The target is a DUF3800 domain-containing protein from Pseudonocardiaceae. The site, addressed here by a nanobody (VHH), spans several strands, neighbouring helices and a loop.

Target sequence: MFVDESERSGYLMAAVLIAPNALHSTRSLMRGLLLPGCRRVHFKTEKPARRKLIADKLACCDLVVNIYVARGKSEKVRSKLLPLLVDDAVGAGVTRLVLDSRDPVANGRDRLVIGTRTKAHDAGLVYEHIQSSSEPALWVSDALAWCHGAGSDWKRRITPITGTVVDLGQL

Starting nanobody: EVQLVESGGGLVQAGESLRLSCAASGSTIRDYTAGWYRQPPGKQREGVAAIASDGSTGYAESVKGRFAISKANAKNTVYLQMNSLRPEDTAVYYCKVLRGFHVYWGQGTQVTVSS

Here is the predicted structure of the unmutated complex.
Amino acid sequence: MFVDESERSGYLMAAVLIAPNALHSTRSLMRGLLLPGCRRVHFKTEKPARRKLIADKLACCDLVVNIYVARGKSEKVRSKLLPLLVDDAVGAGVTRLVLDSRDPVANGRDRLVIGTRTKAHDAGLVYEHIQSSSEPALWVSDALAWCHGAGSDWKRRITPITGTVVDLGQL
Amino acid sequence: EVQLVESGGGLVQAGESLRLSCAASGSTIRDYTAGWYRQPPGKQREGVAAIASDGSTGYAESVKGRFAISKANAKNTVYLQMNSLRPEDTAVYYCKVLRGFHVYWGQGTQVTVSS
Repeated sequence: MFVDESERSGYLMAAVLIAPNALHSTRSLMRGLLLPGCRRVHFKTEKPARRKLIADKLACCDLVVNIYVARGKSEKVRSKLLPLLVDDAVGAGVTRLVLDSRDPVANGRDRLVIGTRTKAHDAGLVYEHIQSSSEPALWVSDALAWCHGAGSDWKRRITPITGTVVDLGQL
Repeated sequence: EVQLVESGGGLVQAGESLRLSCAASGSTIRDYTAGWYRQPPGKQREGVAAIASDGSTGYAESVKGRFAISKANAKNTVYLQMNSLRPEDTAVYYCKVLRGFHVYWGQGTQVTVSS
């Protein structure tokens, strides 16, 4: 599972589950979209035509995104969303959780929150923070977070792969 | 476990209409994303239409204005109304439902559009 965040219309976390047999092809798709001289696909800096192409290709992939959103102070909101995301991941049989790496203090807060999840501990959930330039599957989470946050046609394009939206409202 | 059964496929002439049905069982689909996909002969499966839990809909450009997705929660059923059918709409049509991280597919129904 691959997780990224967006702060456009509140605080949003996109959790992307990629089928094990689709992981290689999804990574290869994202690497194939990489422009010369770029280290990653950064969806919000792409031209609109490329964003539509990328979103449409991802909507056909064997993957699901769940959206976790609330309004409030970013780290307070994340501390409420992340437990729900982790528990849902464990309930879906996820064994490896990859988070987009932030600064060491922020990553430490994530480890404390995940450490409170008894079901994740008992299931032996492995989690890690990875720099997005090193993991093309995080570019997928980036793109889908952006599409949902942007709304309108962007949200509609990813509707086929959007499983659940969990909205906690104002925190 | 959600089970999906498609119906309403068949052979029709260009310009005619069909309505596909996807009956769900094992769970209510009220709060789930539902969609229709198609696989044309010798081609990859492609998205056709989707309806989110909030009722918002999305369509492939090739079917916009001709196809309409809807959901009848009381019947636990998803519909695809297909109007002004063209030979290029010939495909096996699949229903898909997302329940959180779980993906459910129907077995497919054949649609054949003759000129």

All structures and binding effects here are computed, and experiments might show otherwise. Residues are numbered sequentially along each chain, without antibody-specific numbering.

At the start, the binder's CDR3 sets Phe101 against target Met1, Ala15, Leu17, Asn66, Asp88 and Ala92, while binder Thr33, Ala50, Lys96 and Leu98 meet the target stretch from Thr159 to Gly163. Each variant is made from the baseline, the best design so far, and compared with it.

## Variant 1

Binder Tyr32 in CDR1 has no lasting target contact, and Gly100 in CDR3 grazes target Val64, Asn66, Gly163 and Thr164. What does Y32D+G100S do?

Predicted affinity is essentially unchanged, so the baseline stays. Ser100 hydrogen-bonds to target Asn66 and, through its backbone, to Thr164, while binder His102 settles against target Ala92. Asp32 makes no steady contact. The new bonds may merely replace bonds to water.

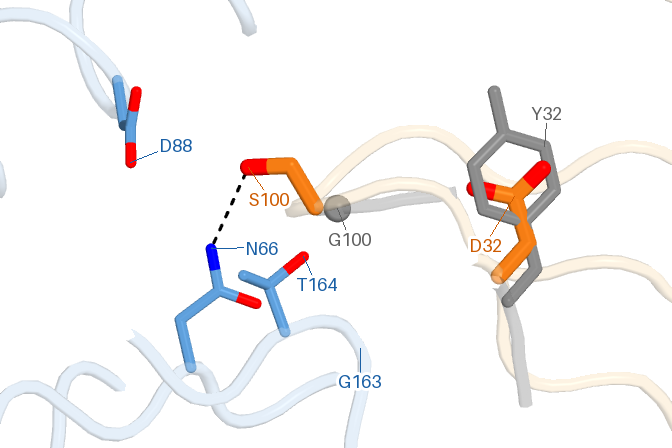
Y32D+G100S is shown with old side chains in gray, new ones in orange, and target Asn66, Asp88, Gly163 and Thr164 in blue. Only one of the repeated predictions is pictured each time, with dashes for its possible hydrogen bonds; some don't hold up in repeat predictions, and the text doesn't count them.

## Variant 2

Binder Ser56 in CDR2 also lacks a steady partner. How does S56I+G100S fare, again replacing the lightly touching glycine?

The pair is predicted to be tolerated, without gain, and is not kept. Ile56 rests on target Arg156, and Ser100 bonds to target Asn66 and the Gly163 backbone. Binder Phe101 and His102 reach target Ala89 and Ala92, respectively. Extra contacts evidently need not improve a design.

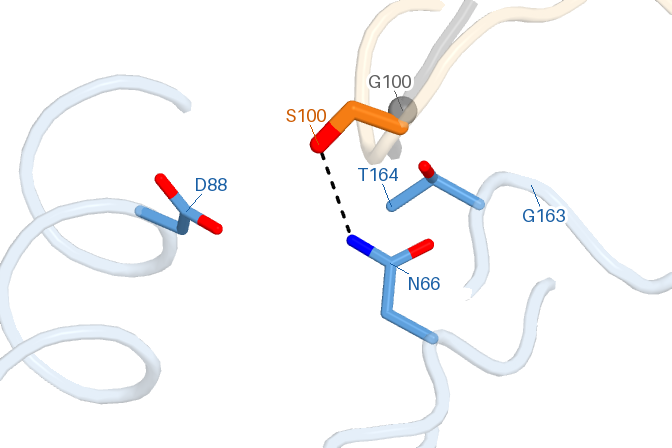
G100S is shown with target Asn66, Asp88, Gly163 and Thr164.

## Variant 3

Binder Leu98 in CDR3 lies against target Val64, Ile161, Thr162 and Gly163. What follows from L98D?

Predicted affinity falls sharply, and the change is dropped. No reliable binding pose emerges. The likely cause is that aspartate removes hydrophobic contact and puts a charge against a largely nonpolar patch.

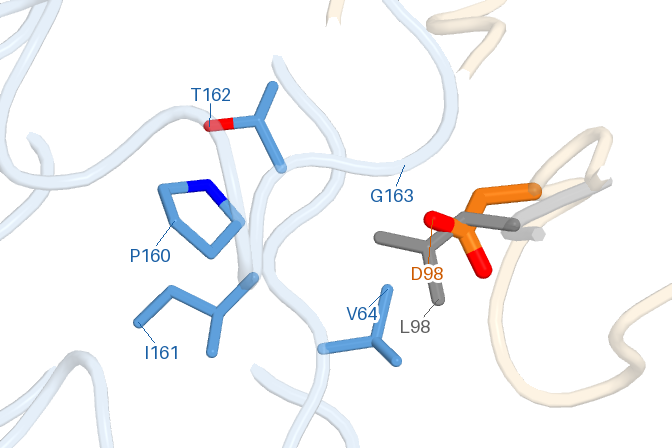
L98D is shown with target Val64 and Pro160 through Gly163.

## Variant 4

Binder Ser56 is unengaged, and His102 in CDR3 only brushes target Ala92. What does S56I+H102F bring?

Predicted affinity rises, making this the baseline. Ile56 leans on target Arg156, and Phe102 covers target Ala92, probably burying more nonpolar surface. Since S56I brought no gain alongside G100S, Phe102 may matter more, but neither change is tested alone.

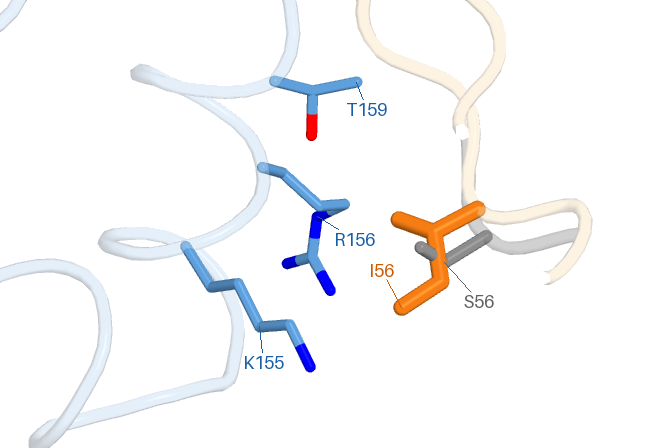
S56I is shown with target Lys155, Arg156 and Thr159.

## Variant 5

Binder Gly100 still skims target Val64, Asn66, Gly163 and Thr164. What does G100S do alone?

Predicted affinity holds level, and glycine stays. Serine again bonds to target Asn66 and Thr164. A small polar side chain seems to fit, but its bonds may only repay the cost of shedding water.

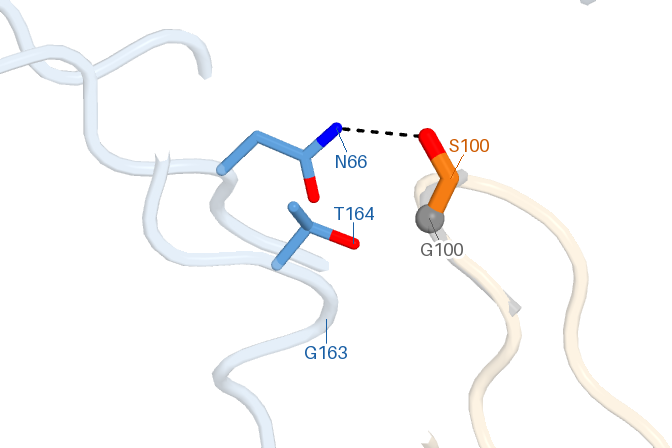
G100S is shown with target Asn66, Gly163 and Thr164.

## Variant 6

Binder Thr33 in CDR1 hydrogen-bonds to the target's Thr162 backbone, and Ala52 in CDR2 just reaches target Thr159. What comes of T33H+A52I?

The pair is predicted to be severely damaging and is discarded. His33 keeps the bond and Ile52 presses on target Thr159, which binder Ala50 loses. Binder Gly100, Val103 and Trp105 gain contacts with target Gly163, Val64 and Asp62, respectively. This rearrangement suggests that the added bulk shifts the nanobody into a poorer fit.

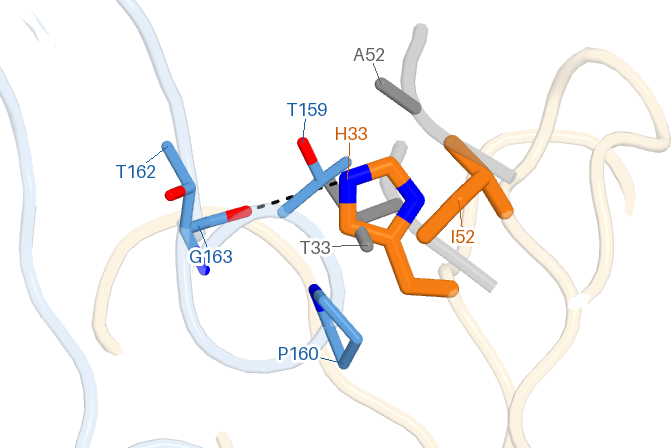
T33H+A52I is shown with target Thr159, Pro160, Thr162 and Gly163.

## Variant 7

Binder Tyr32 has no stable partner on the target. Does Y32D alone matter?

It is predicted to be tolerated, with no benefit, and the baseline stands. Aspartate is equally unengaged, which probably explains why such different chemistry makes so little difference.

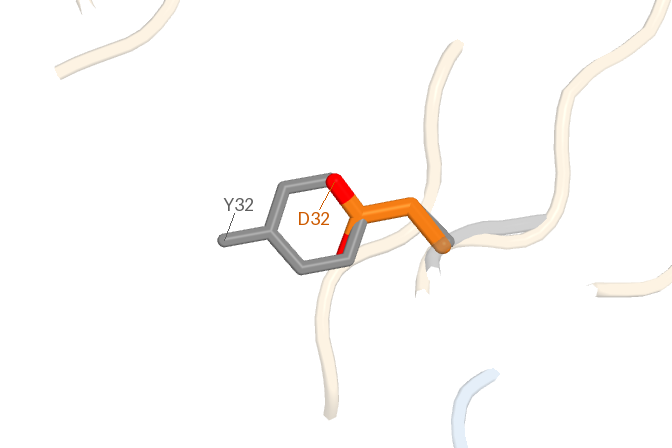
Y32D is shown, with no target residue near enough to draw.

## Variant 8

Binder Gly100 lightly touches target Val64, Asn66, Gly163 and Thr164, while binder Phe102 covers target Ala92. What is the effect of G100H+F102S?

Predicted affinity falls steeply, and neither change is kept. The nanobody cannot be placed with confidence. Histidine may crowd the site and serine may give up nonpolar contact, but their shares cannot be separated.

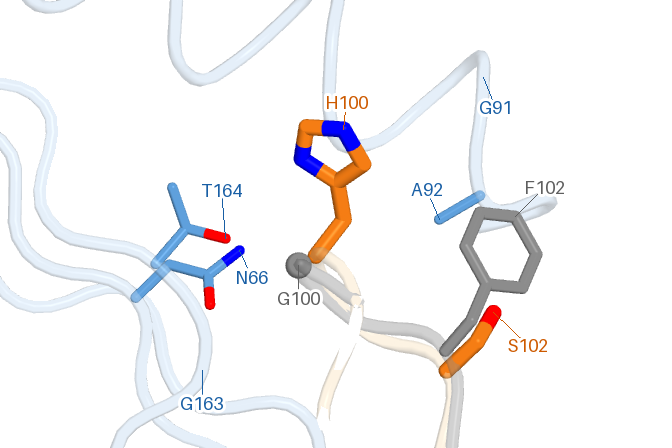
G100H+F102S is shown with target Asn66, Gly91, Ala92, Gly163 and Thr164.

## Variant 9

Binder Gly58 in CDR2 grazes target Arg156, and binder Leu98 sits on target Val64, Ile161 and Gly163. How does G58N+L98F compare?

It is predicted to be damaging and is set aside. Asn58 meets target Pro160, and Phe98 adds target Thr162 to leucine's contacts. New links appear, including a salt bridge from binder Arg45 to target Asp62. However, binder Thr33 and Lys96 lose their bonds to the target backbone, and Ala50 leaves target Thr159. The larger ring plausibly levers the binder out of position.

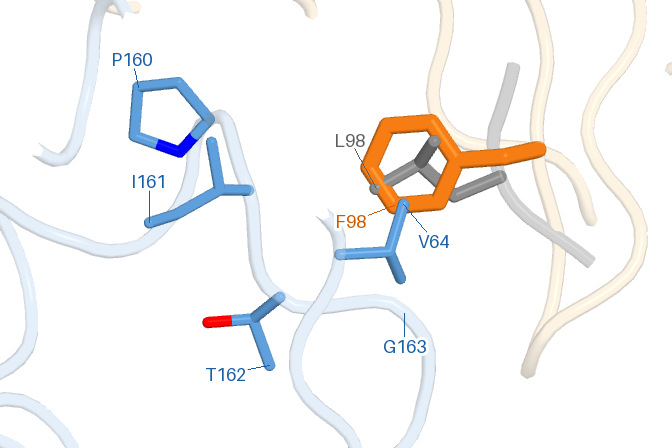
L98F is shown with target Val64 and Pro160 through Gly163.

## Variant 10

With binder Gly58 again near target Arg156 and Leu98 on the same patch, what does G58N+L98I do?

Predicted affinity rises greatly, and this becomes the baseline. Asn58 hydrogen-bonds to the target's Arg156 backbone and rests on its Pro160, while Ile98 retains leucine's contacts. Only position 98 differs from variant 9, so isoleucine suits it better than phenylalanine, perhaps by letting Asn58 bond without disturbing other anchors. The gain over the previous baseline belongs to the pair.

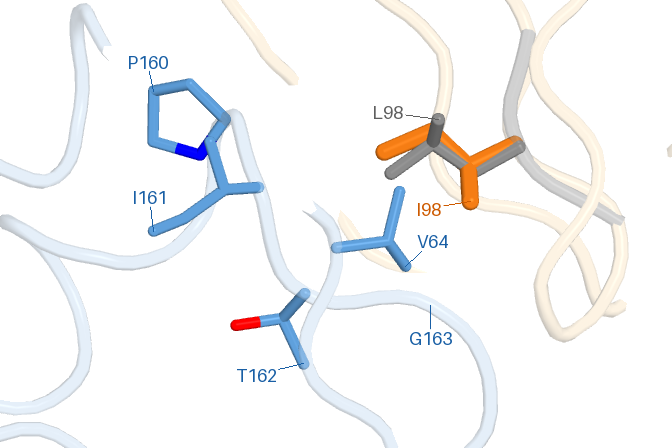
L98I is shown with target Val64 and Pro160 through Gly163.

## Variant 11

Binder Asn58 now engages target Arg156 and Pro160, and Ile98 covers target Val64, Ile161 and Gly163. What happens with N58M+I98S?

A large fall in predicted affinity rules it out, and no dependable pose is found. Methionine cannot reproduce asparagine's side-chain hydrogen bonding, and serine offers little nonpolar surface, so either or both could be responsible.

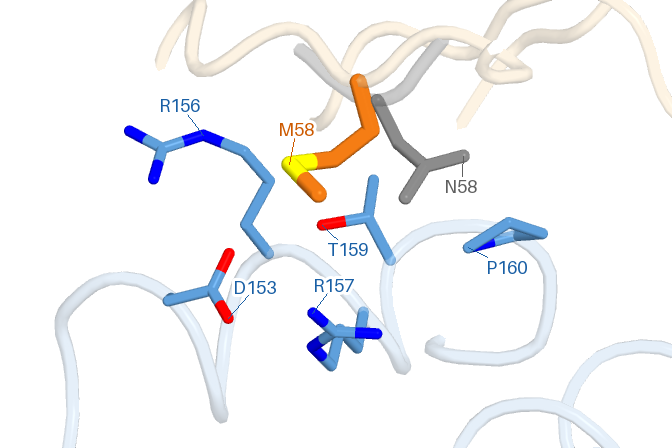
N58M, laid onto the earlier design's pose, is shown with target Arg156, Arg157, Thr159 and Pro160.

## Variant 12

Binder Ile56 lies along target Lys155 and Arg156, and Phe101 nestles among target Met1, Ala15, Leu17, Asn66, Asp88 and Ala92. What does I56V+F101I yield?

The variant is predicted to be highly damaging and is dropped, its pose uncertain. Both side chains stay hydrophobic but shrink. Losing the ring from such an extensive pocket seems the likelier cause, though it is not isolated.

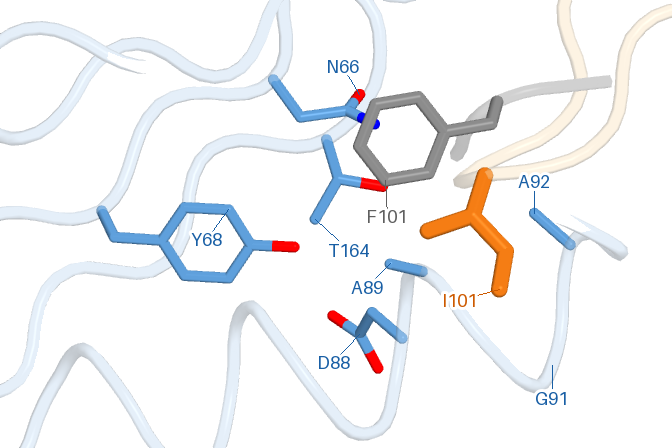
F101I is shown with target Asn66, Tyr68, Asp88, Ala89 and Ala92.

## Variant 13

In this baseline, binder Asp54 in CDR2 forms a salt bridge with target Lys155, and Gly100's backbone bonds to target Thr164. How does D54T+G100F fare?

Predicted affinity falls sharply, so the baseline remains. Thr54 has no steady contact, and Phe100 meets target Asp88, which binder Phe101 loses. Both the missing charge pair and crowding in CDR3 could contribute.

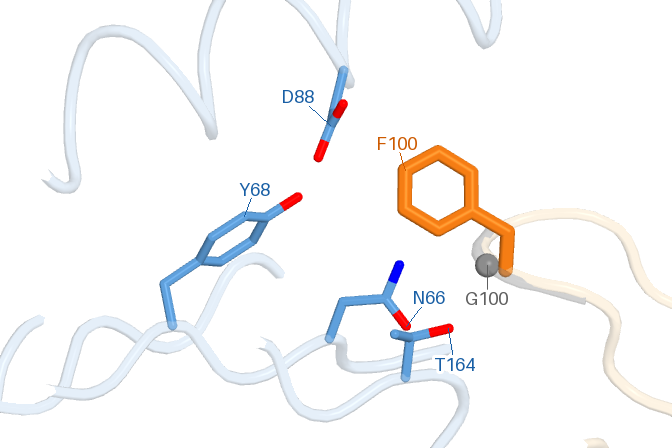
G100F is shown with target Asn66, Tyr68, Asp88 and Thr164.

## Variant 14

What if G100F alone replaces the binder glycine bonded to target Thr164?

Predicted affinity falls, though less steeply, and the change is rejected. Phe100 lies against target Asp88 and Thr164 without the backbone bond, and binder Phe101 again loses target Asp88, suggesting competition for space. The milder outcome implies that D54T adds harm in variant 13, probably by removing the salt bridge.

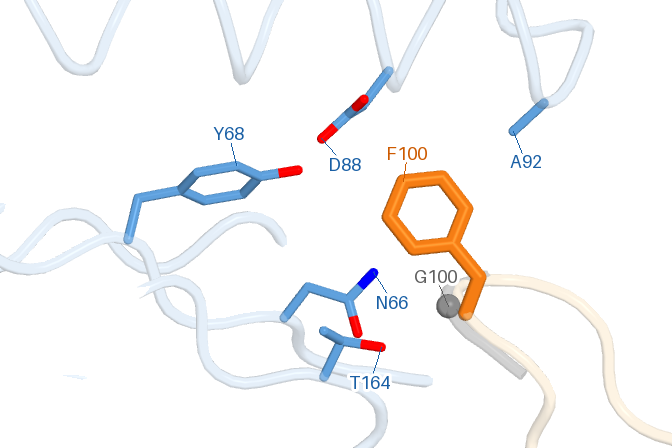
G100F is shown with target Asn66, Tyr68, Asp88, Ala92 and Thr164.

## Variant 15

Binder Ala52 makes only glancing contact with target Thr159. What does A52G do?

It is predicted to be advantageous and joins the baseline. Gly52 touches target Thr159 just as lightly, so the contacts do not explain the gain. Extra room or backbone freedom might help, consistent with the poor result when Ile52 accompanies His33.

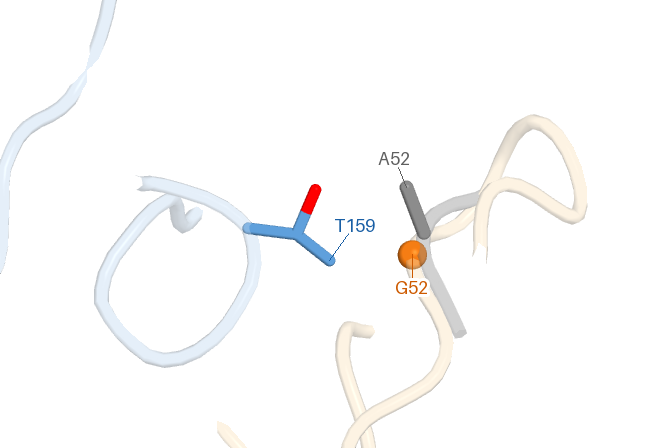
A52G is shown with target Thr159.

## Variant 16

Binder Gly100 retains its backbone bond to target Thr164. What results from G100D?

Predicted affinity falls, and glycine is kept. Asp100 bonds to target Thr164 and, through its backbone, to target Asn66, but binder Phe101 loses target Asp88. That loss also accompanies phenylalanine here but not the tolerated serine, so disturbing Phe101 is a plausible cause.

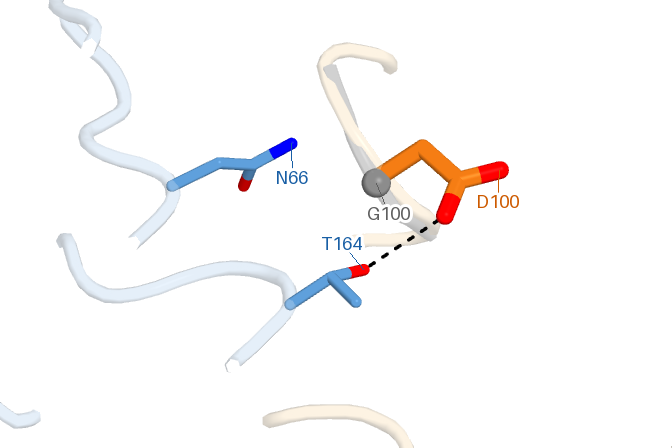
G100D is shown with target Asn66 and Thr164.

## Variant 17

Binder Ile56 rests on target Lys155 and Arg156, and Phe101 occupies its pocket around target Ala15 and Leu17. What does I56D+F101W bring?

The pair is predicted to be damaging and is not adopted. Asp56 forms a salt bridge with target Lys155 and still touches Arg156. Trp101 keeps the pocket contacts, adds target Val64, Tyr68 and Ala89, and bonds to the target's Ala15 backbone. These richer contacts do not explain the loss, though a cramped ring or the cost of dehydrating aspartate might.

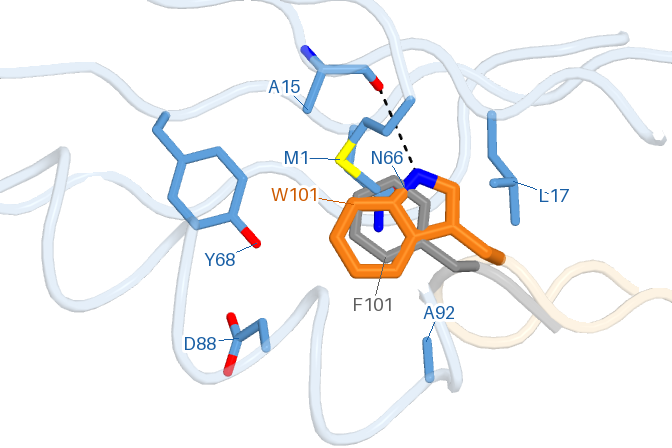
F101W is shown with target Met1, Ala15, Leu17, Asn66, Tyr68, Asp88 and Ala92.

## What the target wants

The best design is variant 15, carrying A52G+S56I+G58N+L98I+H102F, with predicted affinity far above that of the start.

Final sequence: EVQLVESGGGLVQAGESLRLSCAASGSTIRDYTAGWYRQPPGKQREGVAAIGSDGITNYAESVKGRFAISKANAKNTVYLQMNSLRPEDTAVYYCKVIRGFFVYWGQGTQVTVSS

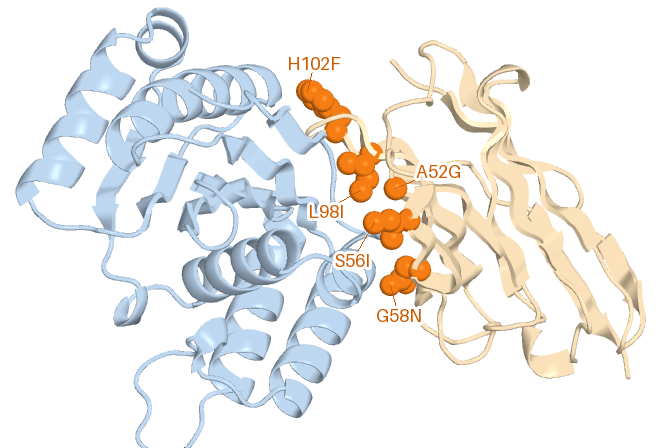
The final complex is shown with the target pale blue, the binder pale orange and side chains that differ from the start as orange spheres.

The predictions favor a hydrophobic CDR3, with Ile98 on target Val64 and Ile161, Phe101 in the pocket around target Ala15 and Leu17, and Phe102 over target Ala92. Around these, they favor hydrogen bonds from binder Thr33, Asn58 and Lys96 to the target backbone at Thr162, Arg156 and Pro160, respectively. In CDR2, acidic Asp54 pairs with target Lys155, nonpolar Ile56 lies along target Lys155 and Arg156, and small Ala50 meets target Pro160.

Glycine is favored at binder position 52 and glycine or serine at 100, while 32 accepts tyrosine or aspartate. The predictions disfavor aspartate at 98, and phenylalanine or aspartate at 100. Paired changes also argue against serine or phenylalanine at 98, resizing the side chain at 101, enlarging 33 and 52 together, and removing the charge at 54. Overall, they favor side chains that fit while preserving the existing anchors over those that simply add contacts.